Student: The target is a DUF1320 domain-containing protein: MANKILTTETYHEEVRGRLGVTEDVISNVDIDALSVLPIAEAKVIADVPDYAELVDDDRNYVYAAAVNMVAAILAPSMTARIAKSKKDFDFSIENQVVDWRARGIQLVDDAYALIDLISTVTPSADAPIFGVAGPTRFKERRRC

The starting minibinder is: MSLEEIMEKFKEKLEERGLEISEEIFEDPYEYVEFYADLFNEELLAYAVYGYLLDELIENGIPDEETIDIVDEVYEELAEEINQ

Structure prediction before any mutation:
């Protein structure tokens, strides 16, 4: 609901653009889902805790990183989402040239490349990128 | 359920419906999906495994409609079990 980074009126279209799909495949609700958008922003904020104070190019970099991260989270499920549309699945199979696994990896790599451009960010060369700690209060209500 | 448990349940349910899936297919998604494993809840993780399985089947040739329907049925059954 209250987005921390993705605050424009165009971010839904930007996410769909990264994935090359229309809203028939990925709706605004799919992007805004609690398992998608807040997770993507939390991942970026873990590396850019001063996101709210960024200006100029740094602001553009953190914004683009968050867009890429939302798209990356959706990438593993993309073939299934296309399949569930049912209107265009047969055509999508015949015309599918996207390796969604590779695309998802690329989106994550691009997000971290953008984060590394942020002037207040110290590169984390010695820390595993995927081992960066998430929110510290992850257990209070998440055991479903 | 963990990623491993979700993948194993997927495999079991597919085999029950007569769809033979190589164990190598289930080993390969580990690197990519494990990359997000700590971030994904069970529902998103199941959806990611569904997408991955379709991707692998398509790489080995366009699957017929019956095969796609079987994979979708298995996903829907598993999603219901997760949401209980």
């Amino acid at each position: 609901m209250a987005n921390k980074i993705l605050t424009t009126e165009t971010y839904h279209e930007e996410v769909r653009g990264r994935l090359g799909v229309t809203e028939d495949v990925i709706s605004n609700v799919d992007i805004d889902a609690l398992s998608v958008l807040p997770i993507a922003e939390a991942k970026v904020i873990a590396d850019v805790p001063d996101y709210a104070e960024l200006v100029d190019d740094d602001r553009n970099y953190v914004y683009a990183a968050a867009v890429n991260m939302v798209a990356a989270i959706l990438a593993p499920s993309m073939t299934a989402r296309i399949a569930k549309s049912k209107k265009d699945f047969d055509f999508s199979i015949e015309n599918q040239v996207v390796d969604w696994r590779a695309r998802g990896i690329q989106l994550v790599d691009d997000a971290y490349a953008l984060i590394d451009l942020i002037s207040t960010v110290t590169p984390s060369a010695d820390a595993p990128i995927f081992g960066v700690a998430g929110p510290t209060r992850f257990k209070e209500r998440r055991r479903c | 359920m963990s990623l491993e448990e979700i993948m194993e349940k997927f495999k079991e349910k597919l085999e029950e419906r007569g769809l033979e899936i190589s164990e190598e297919i289930f080993e390969d998604p580990y690197e990519y999906v494990e990359f997000y494993a700590d971030l994904f809840n069970e529902e998103l993780l199941a959806y990611a495994v569904y997408g991955y399985l379709l991707d692998e089947l398509i790489e080995n040739g366009i699957p017929d409609e019956e095969t796609i329907d079987i994979v979708d049925e298995v996903y829907e059954e598993l999603a219901e079990e997760i949401n209980q």

Tutor: All structures and binding changes here are computed predictions, not measurements.

Student: What do the binder mutations Y32D, P63L and I68F do?

Tutor: The candidate scores about level with the start, which remains the baseline. Asp32 gives up tyrosine's contact with target Pro76 but forms a salt bridge with Arg101. Leu63 reaches target Phe89 and Ile93, while the larger Phe68 adds target Ala83, Lys84 and Lys86. These extra contacts bring no net gain.

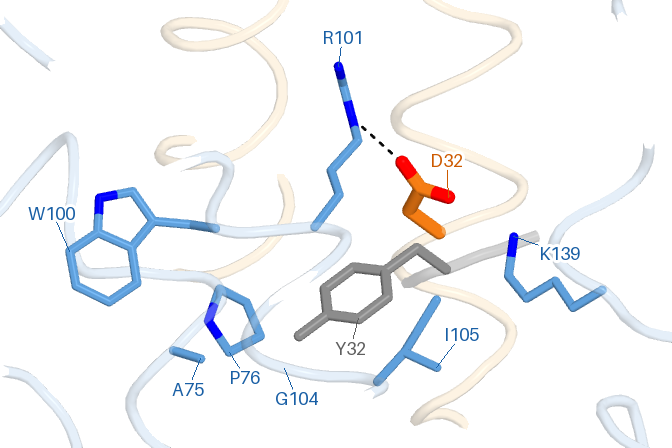
Y32D near target Pro76 and Arg101, with the old side chain gray, the new one orange and target residues blue. Here and below, any dashes link polar atoms that lie close in one sampled model; a bond that most other predictions lack is treated as absent in the text.

Student: What about L39E with D55L?

Tutor: They are predicted to impair binding severely, and the binder cannot be placed reliably. In the baseline, Leu39 rests against target Lys43, and Asp55 hydrogen-bonds to target Thr79. A leucine side chain cannot make that bond, and glutamate may fit poorly at 39 despite the nearby lysine.

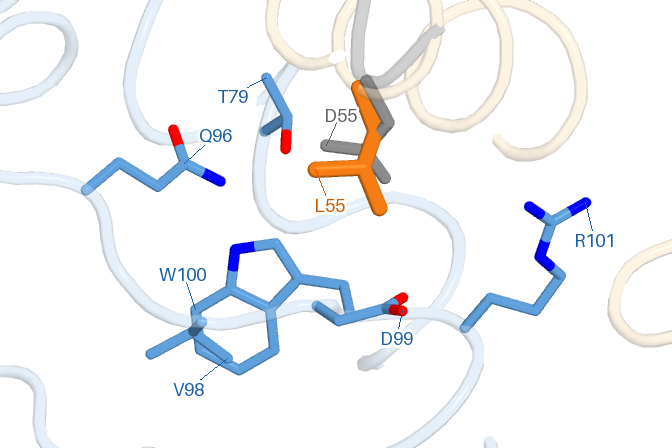
D55L overlaid on the baseline pose, near target Thr79 and Arg101.

Student: And Y47V, I58V and D72N?

Tutor: This candidate scores below the baseline, with an uncertain pose. Valine probably cannot cover Tyr47's patch of target Ser77, Ala80, Arg81 and Lys84. Asn72 lacks the charge for Asp72's salt bridge to that lysine, whereas binder Ile58 has little contact to lose.

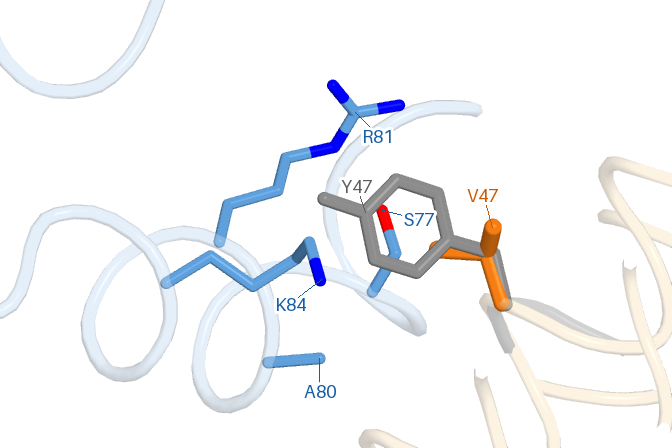
Y47V overlaid on the baseline pose, beside target Ser77, Ala80, Arg81 and Lys84.

Student: How do A48M and E76W fare?

Tutor: The candidate is predicted to bind far worse, and no dependable complex emerges. Ala48 sits against target Pro76, where methionine may be too bulky. Tryptophan also removes the charge that pairs Glu76 with target Lys84. Either could be responsible.

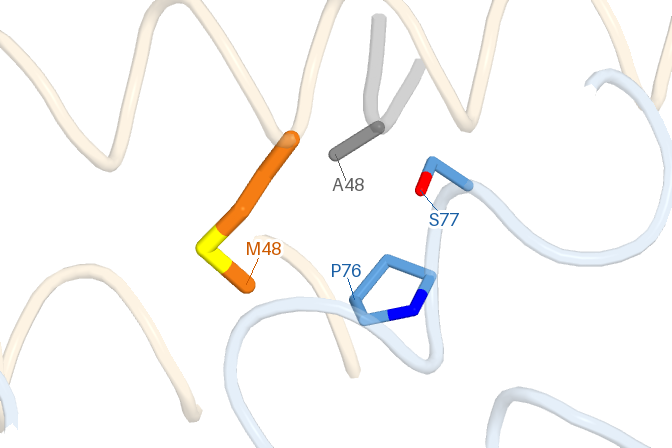
A48M beside target Pro76 and Ser77.

Student: What happens with F40L and I68F?

Tutor: They are predicted to improve binding, and both enter the baseline. In a binder loop, Leu40 keeps phenylalanine's contact with target Ile73 but loses Pro76, and binder Leu39 now meets that isoleucine too. On helix 4, Phe68 retains target Phe89 and adds Ala83. Better nonpolar packing is plausible, though neither mutation is tested alone.

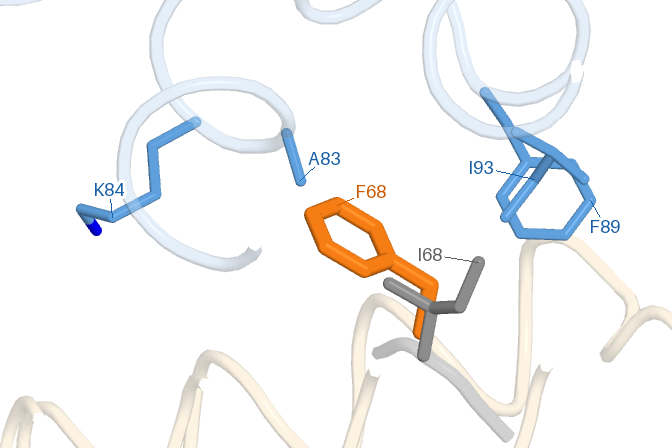
I68F near target Ala83 and Phe89.

Student: From there, what about L39M, L40I, A48I and Y50W?

Tutor: That scores far below the new baseline, leaving the pose unresolved. The binder's Leu39 and Leu40 share target Ile73, Ala48 meets target Pro76, and Tyr50 lies against target Ala80 and Lys84. The replacements are all hydrophobic, so size or branching may be the problem.

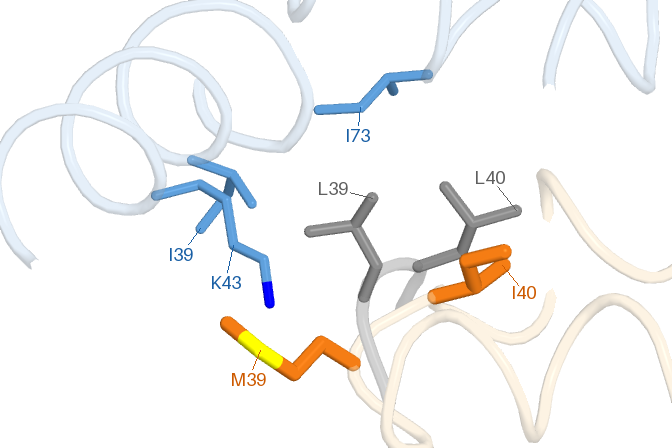
L39M and L40I overlaid on the baseline pose, near target Ile39, Lys43 and Ile73.

Student: And L44Q, Y47S and E65D?

Tutor: Predicted binding is much worse, without a reliable arrangement. Serine removes the Tyr47 ring spanning target Ser77 to Lys84, and Gln44 puts a polar group where leucine meets target Ser35. Glu65 only grazes target Phe89, so I suspect the other two mutations more.

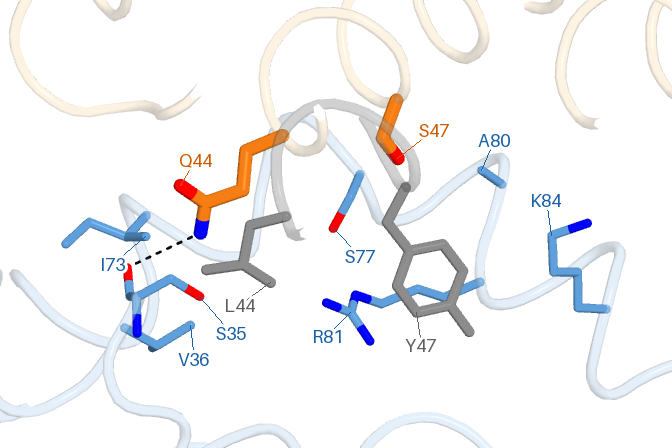
Y47S and L44Q with target Ser35, Ser77, Ala80 and Arg81.

Student: What do Y32D, V33A, Y36F and D64N give?

Tutor: This candidate is predicted to bind better and becomes the baseline. On helix 2, Asp32 trades packing against target Pro76 and Ile105 for a salt bridge with Arg101. Phe36 loses tyrosine's hydrogen bond to the backbone of target Ala72, but keeps Pro76 and gains Gly104 and Ile105, a surface that should suit a nonpolar ring. As before, binder position 33 makes no lasting contact and 64 only brushes target Phe89.

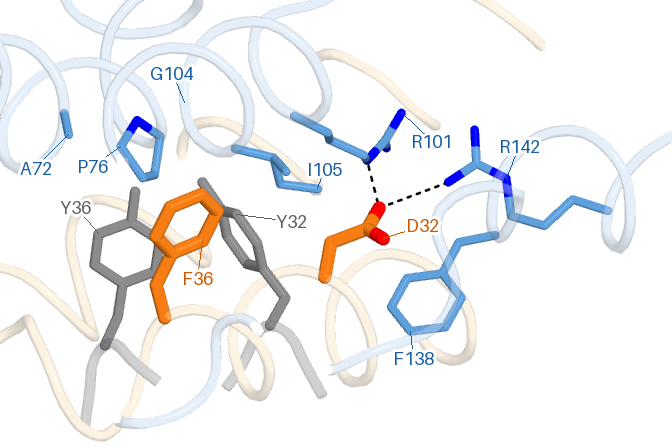
Y36F and Y32D near target Pro76, Arg101, Gly104 and Ile105.

Student: How about F36E, I58H and F68I?

Tutor: They are predicted to impair binding greatly, and the placement becomes uncertain. Glu36 brings a charge to the largely nonpolar patch under Phe36. His58 is more polar than the isoleucine touching target Ile93, and Ile68 removes the ring lying against target Ala83, Lys84 and Phe89.

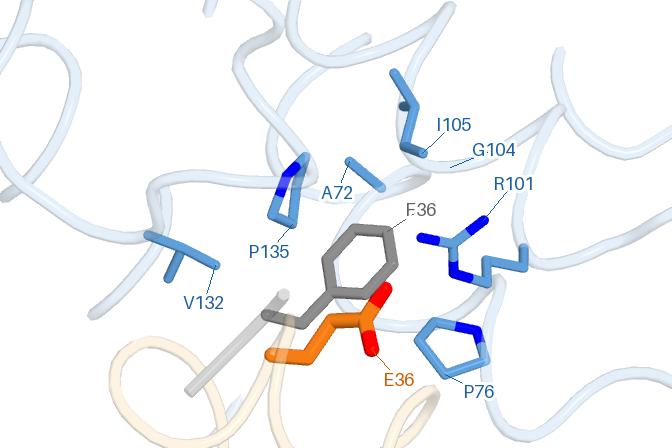
F36E near target Pro76, Gly104 and Ile105.

Student: What comes of E31G and E56P?

Tutor: The pair scores far below the baseline. Glu31 and Glu56 only skim target Phe138 and Arg101, respectively, and their replacements make no stable contact. However, glycine and proline can destabilize helices. That may explain why binder Tyr52, Asp55 and Glu59 lose interactions with target Pro76, Thr79 and Arg101.

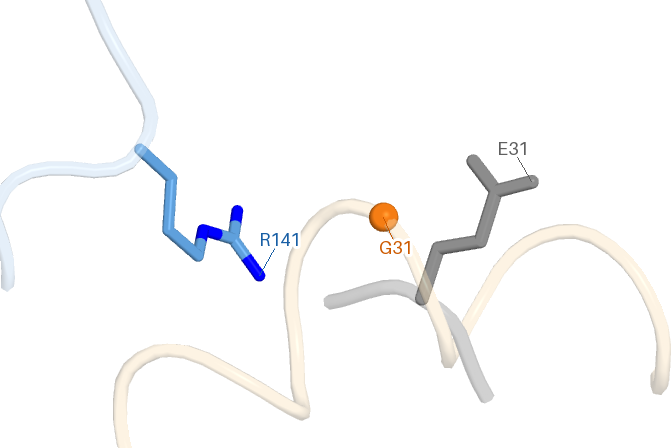
E31G with target Arg141.

Student: And Y50I, N64E and E65N?

Tutor: The candidate is predicted to bind far worse, with no trustworthy pose. Ile50 replaces a ring resting on target Ala80 with a shorter, branched side chain, which may pack poorly. Binder residues 64 and 65 have only glancing contact with target Phe89, which explains little.

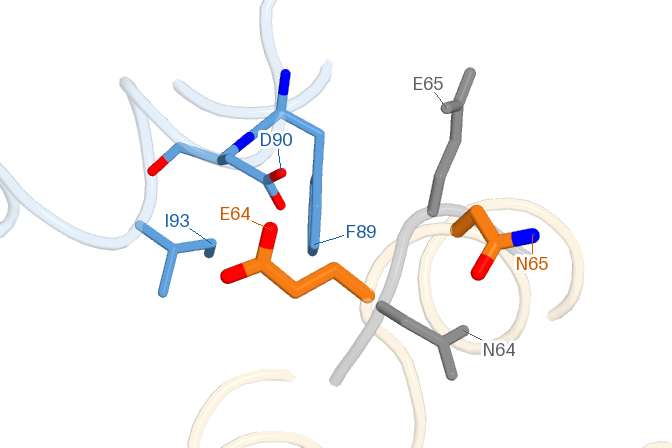
N64E and E65N overlaid on the baseline pose, near target Phe89 and Asp90.

Student: What about D38I, E43L, P63I and N64D?

Tutor: These score far below the baseline, and the complex is poorly defined. Of the original residues, only Pro63 packs appreciably, against target Phe89. Asp38 and Asn64 are marginal contacts, and Glu43 has no consistent partner. Losing proline might loosen the binder's loop, but the contacts do not settle the cause.

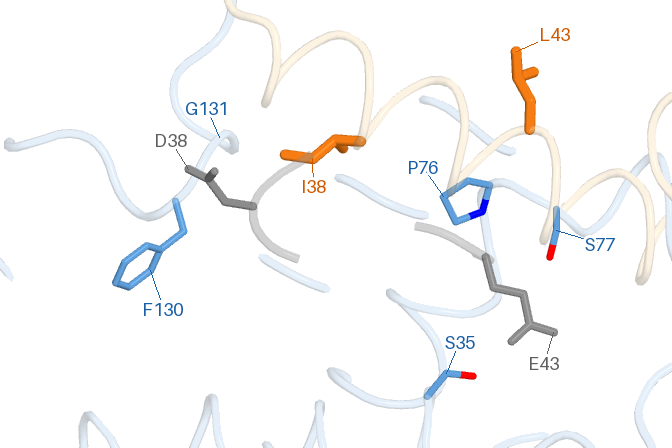
D38I and E43L overlaid on the baseline pose, with target Ser35, Pro76 and Phe130.

Student: How do D32E, L44M, L54N and D55Y compare?

Tutor: Together they are predicted to impair binding sharply. Glu32 keeps its charge yet loses the salt bridge to target Arg101. Asn54 and Tyr55 largely let go of target Thr79 and Ala80, including the hydrogen bond to that threonine. Met44 reaches beyond target Ser35 to Val36 and Ile73, apparently without compensating.

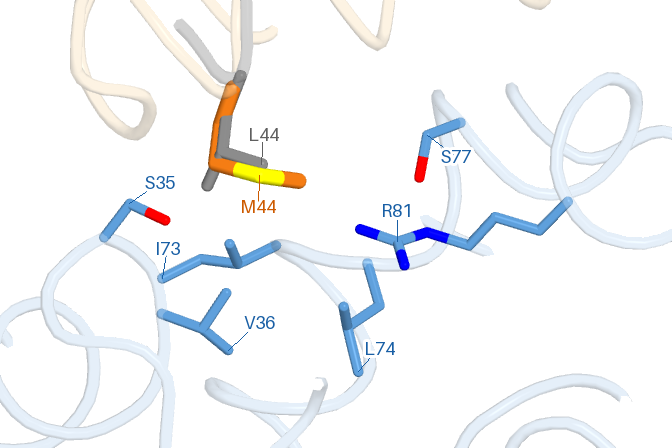
L44M near target Ser35, Val36 and Ile73.

Student: And Y52F with V74A?

Tutor: This candidate scores far above the baseline and replaces it. On helix 3, Phe52 touches target Pro76 and Arg101 just as tyrosine does, and binder Phe36 now meets that arginine too. Neither valine nor alanine at 74 holds a target contact. Dropping the hydroxyl may make the ring easier to bury, but the contacts do not explain so large a gain.

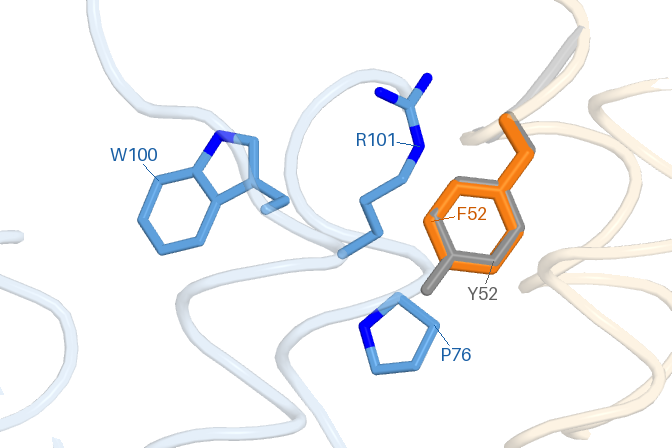
Y52F beside target Pro76, Trp100 and Arg101.

Student: What do D32S, F35M and P63L do?

Tutor: They are predicted to improve binding, so all three carry forward. Ser32 replaces the salt bridge to target Arg101 with a hydrogen bond, suggesting that charge is optional here. Flexible Met35 keeps phenylalanine's contact with target Ile105 and adds Arg101. Position 63 stays peripheral, brushing target Phe91 instead of Phe89.

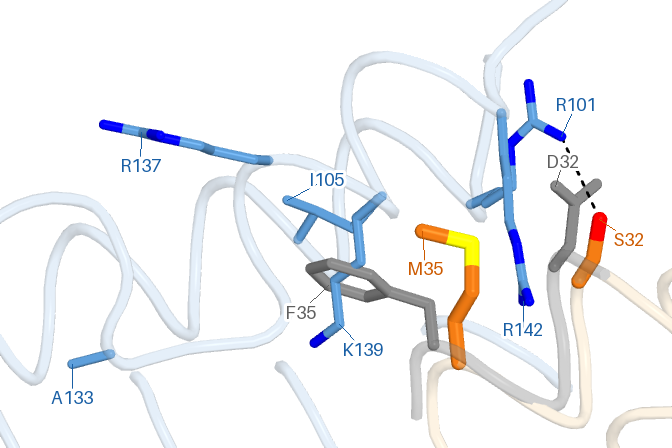
F35M and D32S near target Arg101 and Ile105.

Student: What about E65D and E76K?

Tutor: The candidate is predicted to bind much worse, and its pose shifts. Lys76 loses glutamate's salt bridge with target Lys84 and may be repelled by it. The shorter Asp65 scarcely reaches target Phe89, against which Glu65 packs.

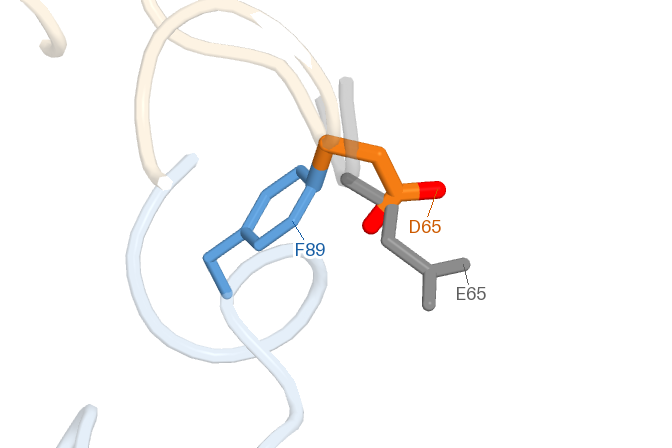
E65D beside target Phe89.

Student: And F36S with L44R?

Tutor: They score far below the baseline. Ser36 gives up the ring's packing against target Pro76, Arg101 and Gly104, keeping only a faint touch on the proline. Arg44 adds a hydrogen bond to target Ser35 but brings its positive charge close to target Arg81, probably a further cost.

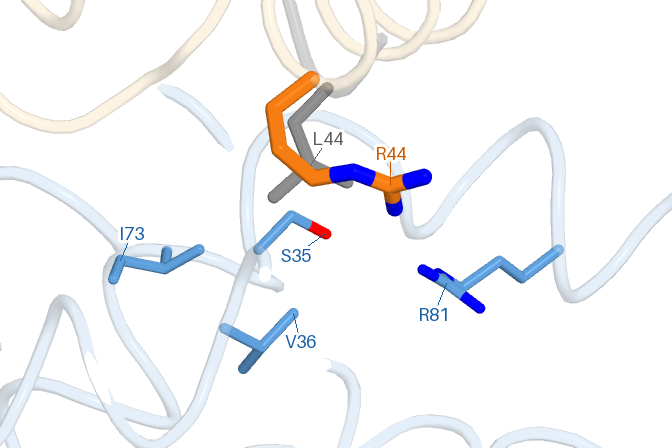
L44R near target Ser35 and Arg81.

Student: How do Y47F, A48N, L54N and E65N fare?

Tutor: They are predicted to impair binding heavily, leaving no convincing pose. Polar asparagines replace Ala48 against target Pro76, Leu54 against target Thr79 and Ala80, and Glu65 against target Phe89. Burying those amides may be costly. Phe47 keeps tyrosine's ring, and the effect of losing its hydroxyl cannot be separated out.

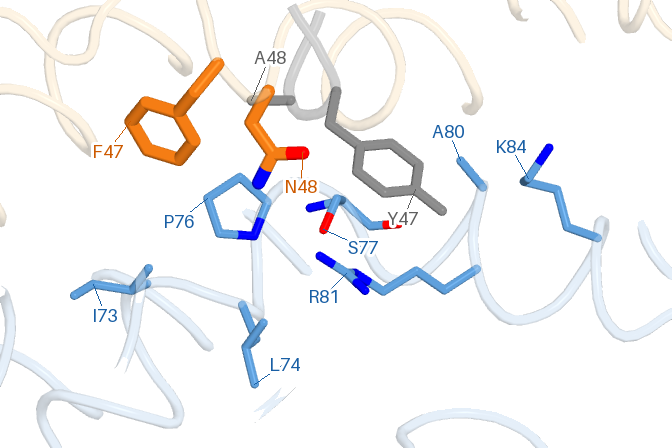
Y47F and A48N overlaid on the baseline pose, near target Pro76, Ser77 and Arg81.

Student: Which design is best overall?

Tutor: The one carrying Y32S, V33A, F35M, Y36F, F40L, Y52F, P63L, D64N, I68F and V74A. It is predicted to bind far better than the start, with a confidently modelled interface.

Its sequence is: MSLEEIMEKFKEKLEERGLEISEEIFEDPYESAEMFADLLNEELLAYAVYGFLLDELIENGILNEETFDIVDEAYEELAEEINQ

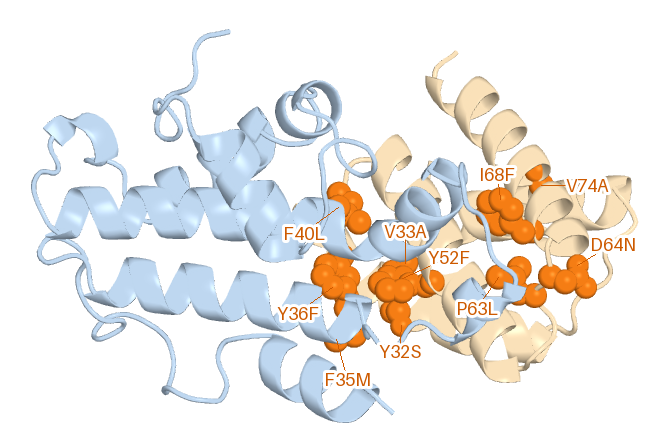
The final complex, with the target pale blue, the binder pale orange and side chains that differ from the start as orange spheres.

Student: What does this target want from a binder?

Tutor: The predictions favor nonpolar packing around target Ile73, Pro76, Arg101 and Ile105. The binder supplies it with phenylalanines at 36 and 52, leucines at 39 and 40, methionine at 35 and a small alanine at 48. Its Tyr47, Tyr50 and Leu54 surround target Ala80, Leu44 meets target Ser35, and aromatic Phe68 lies against target Ala83 and Phe89.

They also favor a few polar partners: Ser32 for target Arg101, Asp55 for target Thr79, and acidic residues at 72 and 76 for target Lys84.

They disfavor charge at binder positions 36, 39 and 44, a small residue at 47, larger ones at 48, asparagine at 54, loss of the acid at 55, 72 or 76, and glycine or proline within the contacting helices. Every candidate combines mutations, so each of these preferences remains an inference.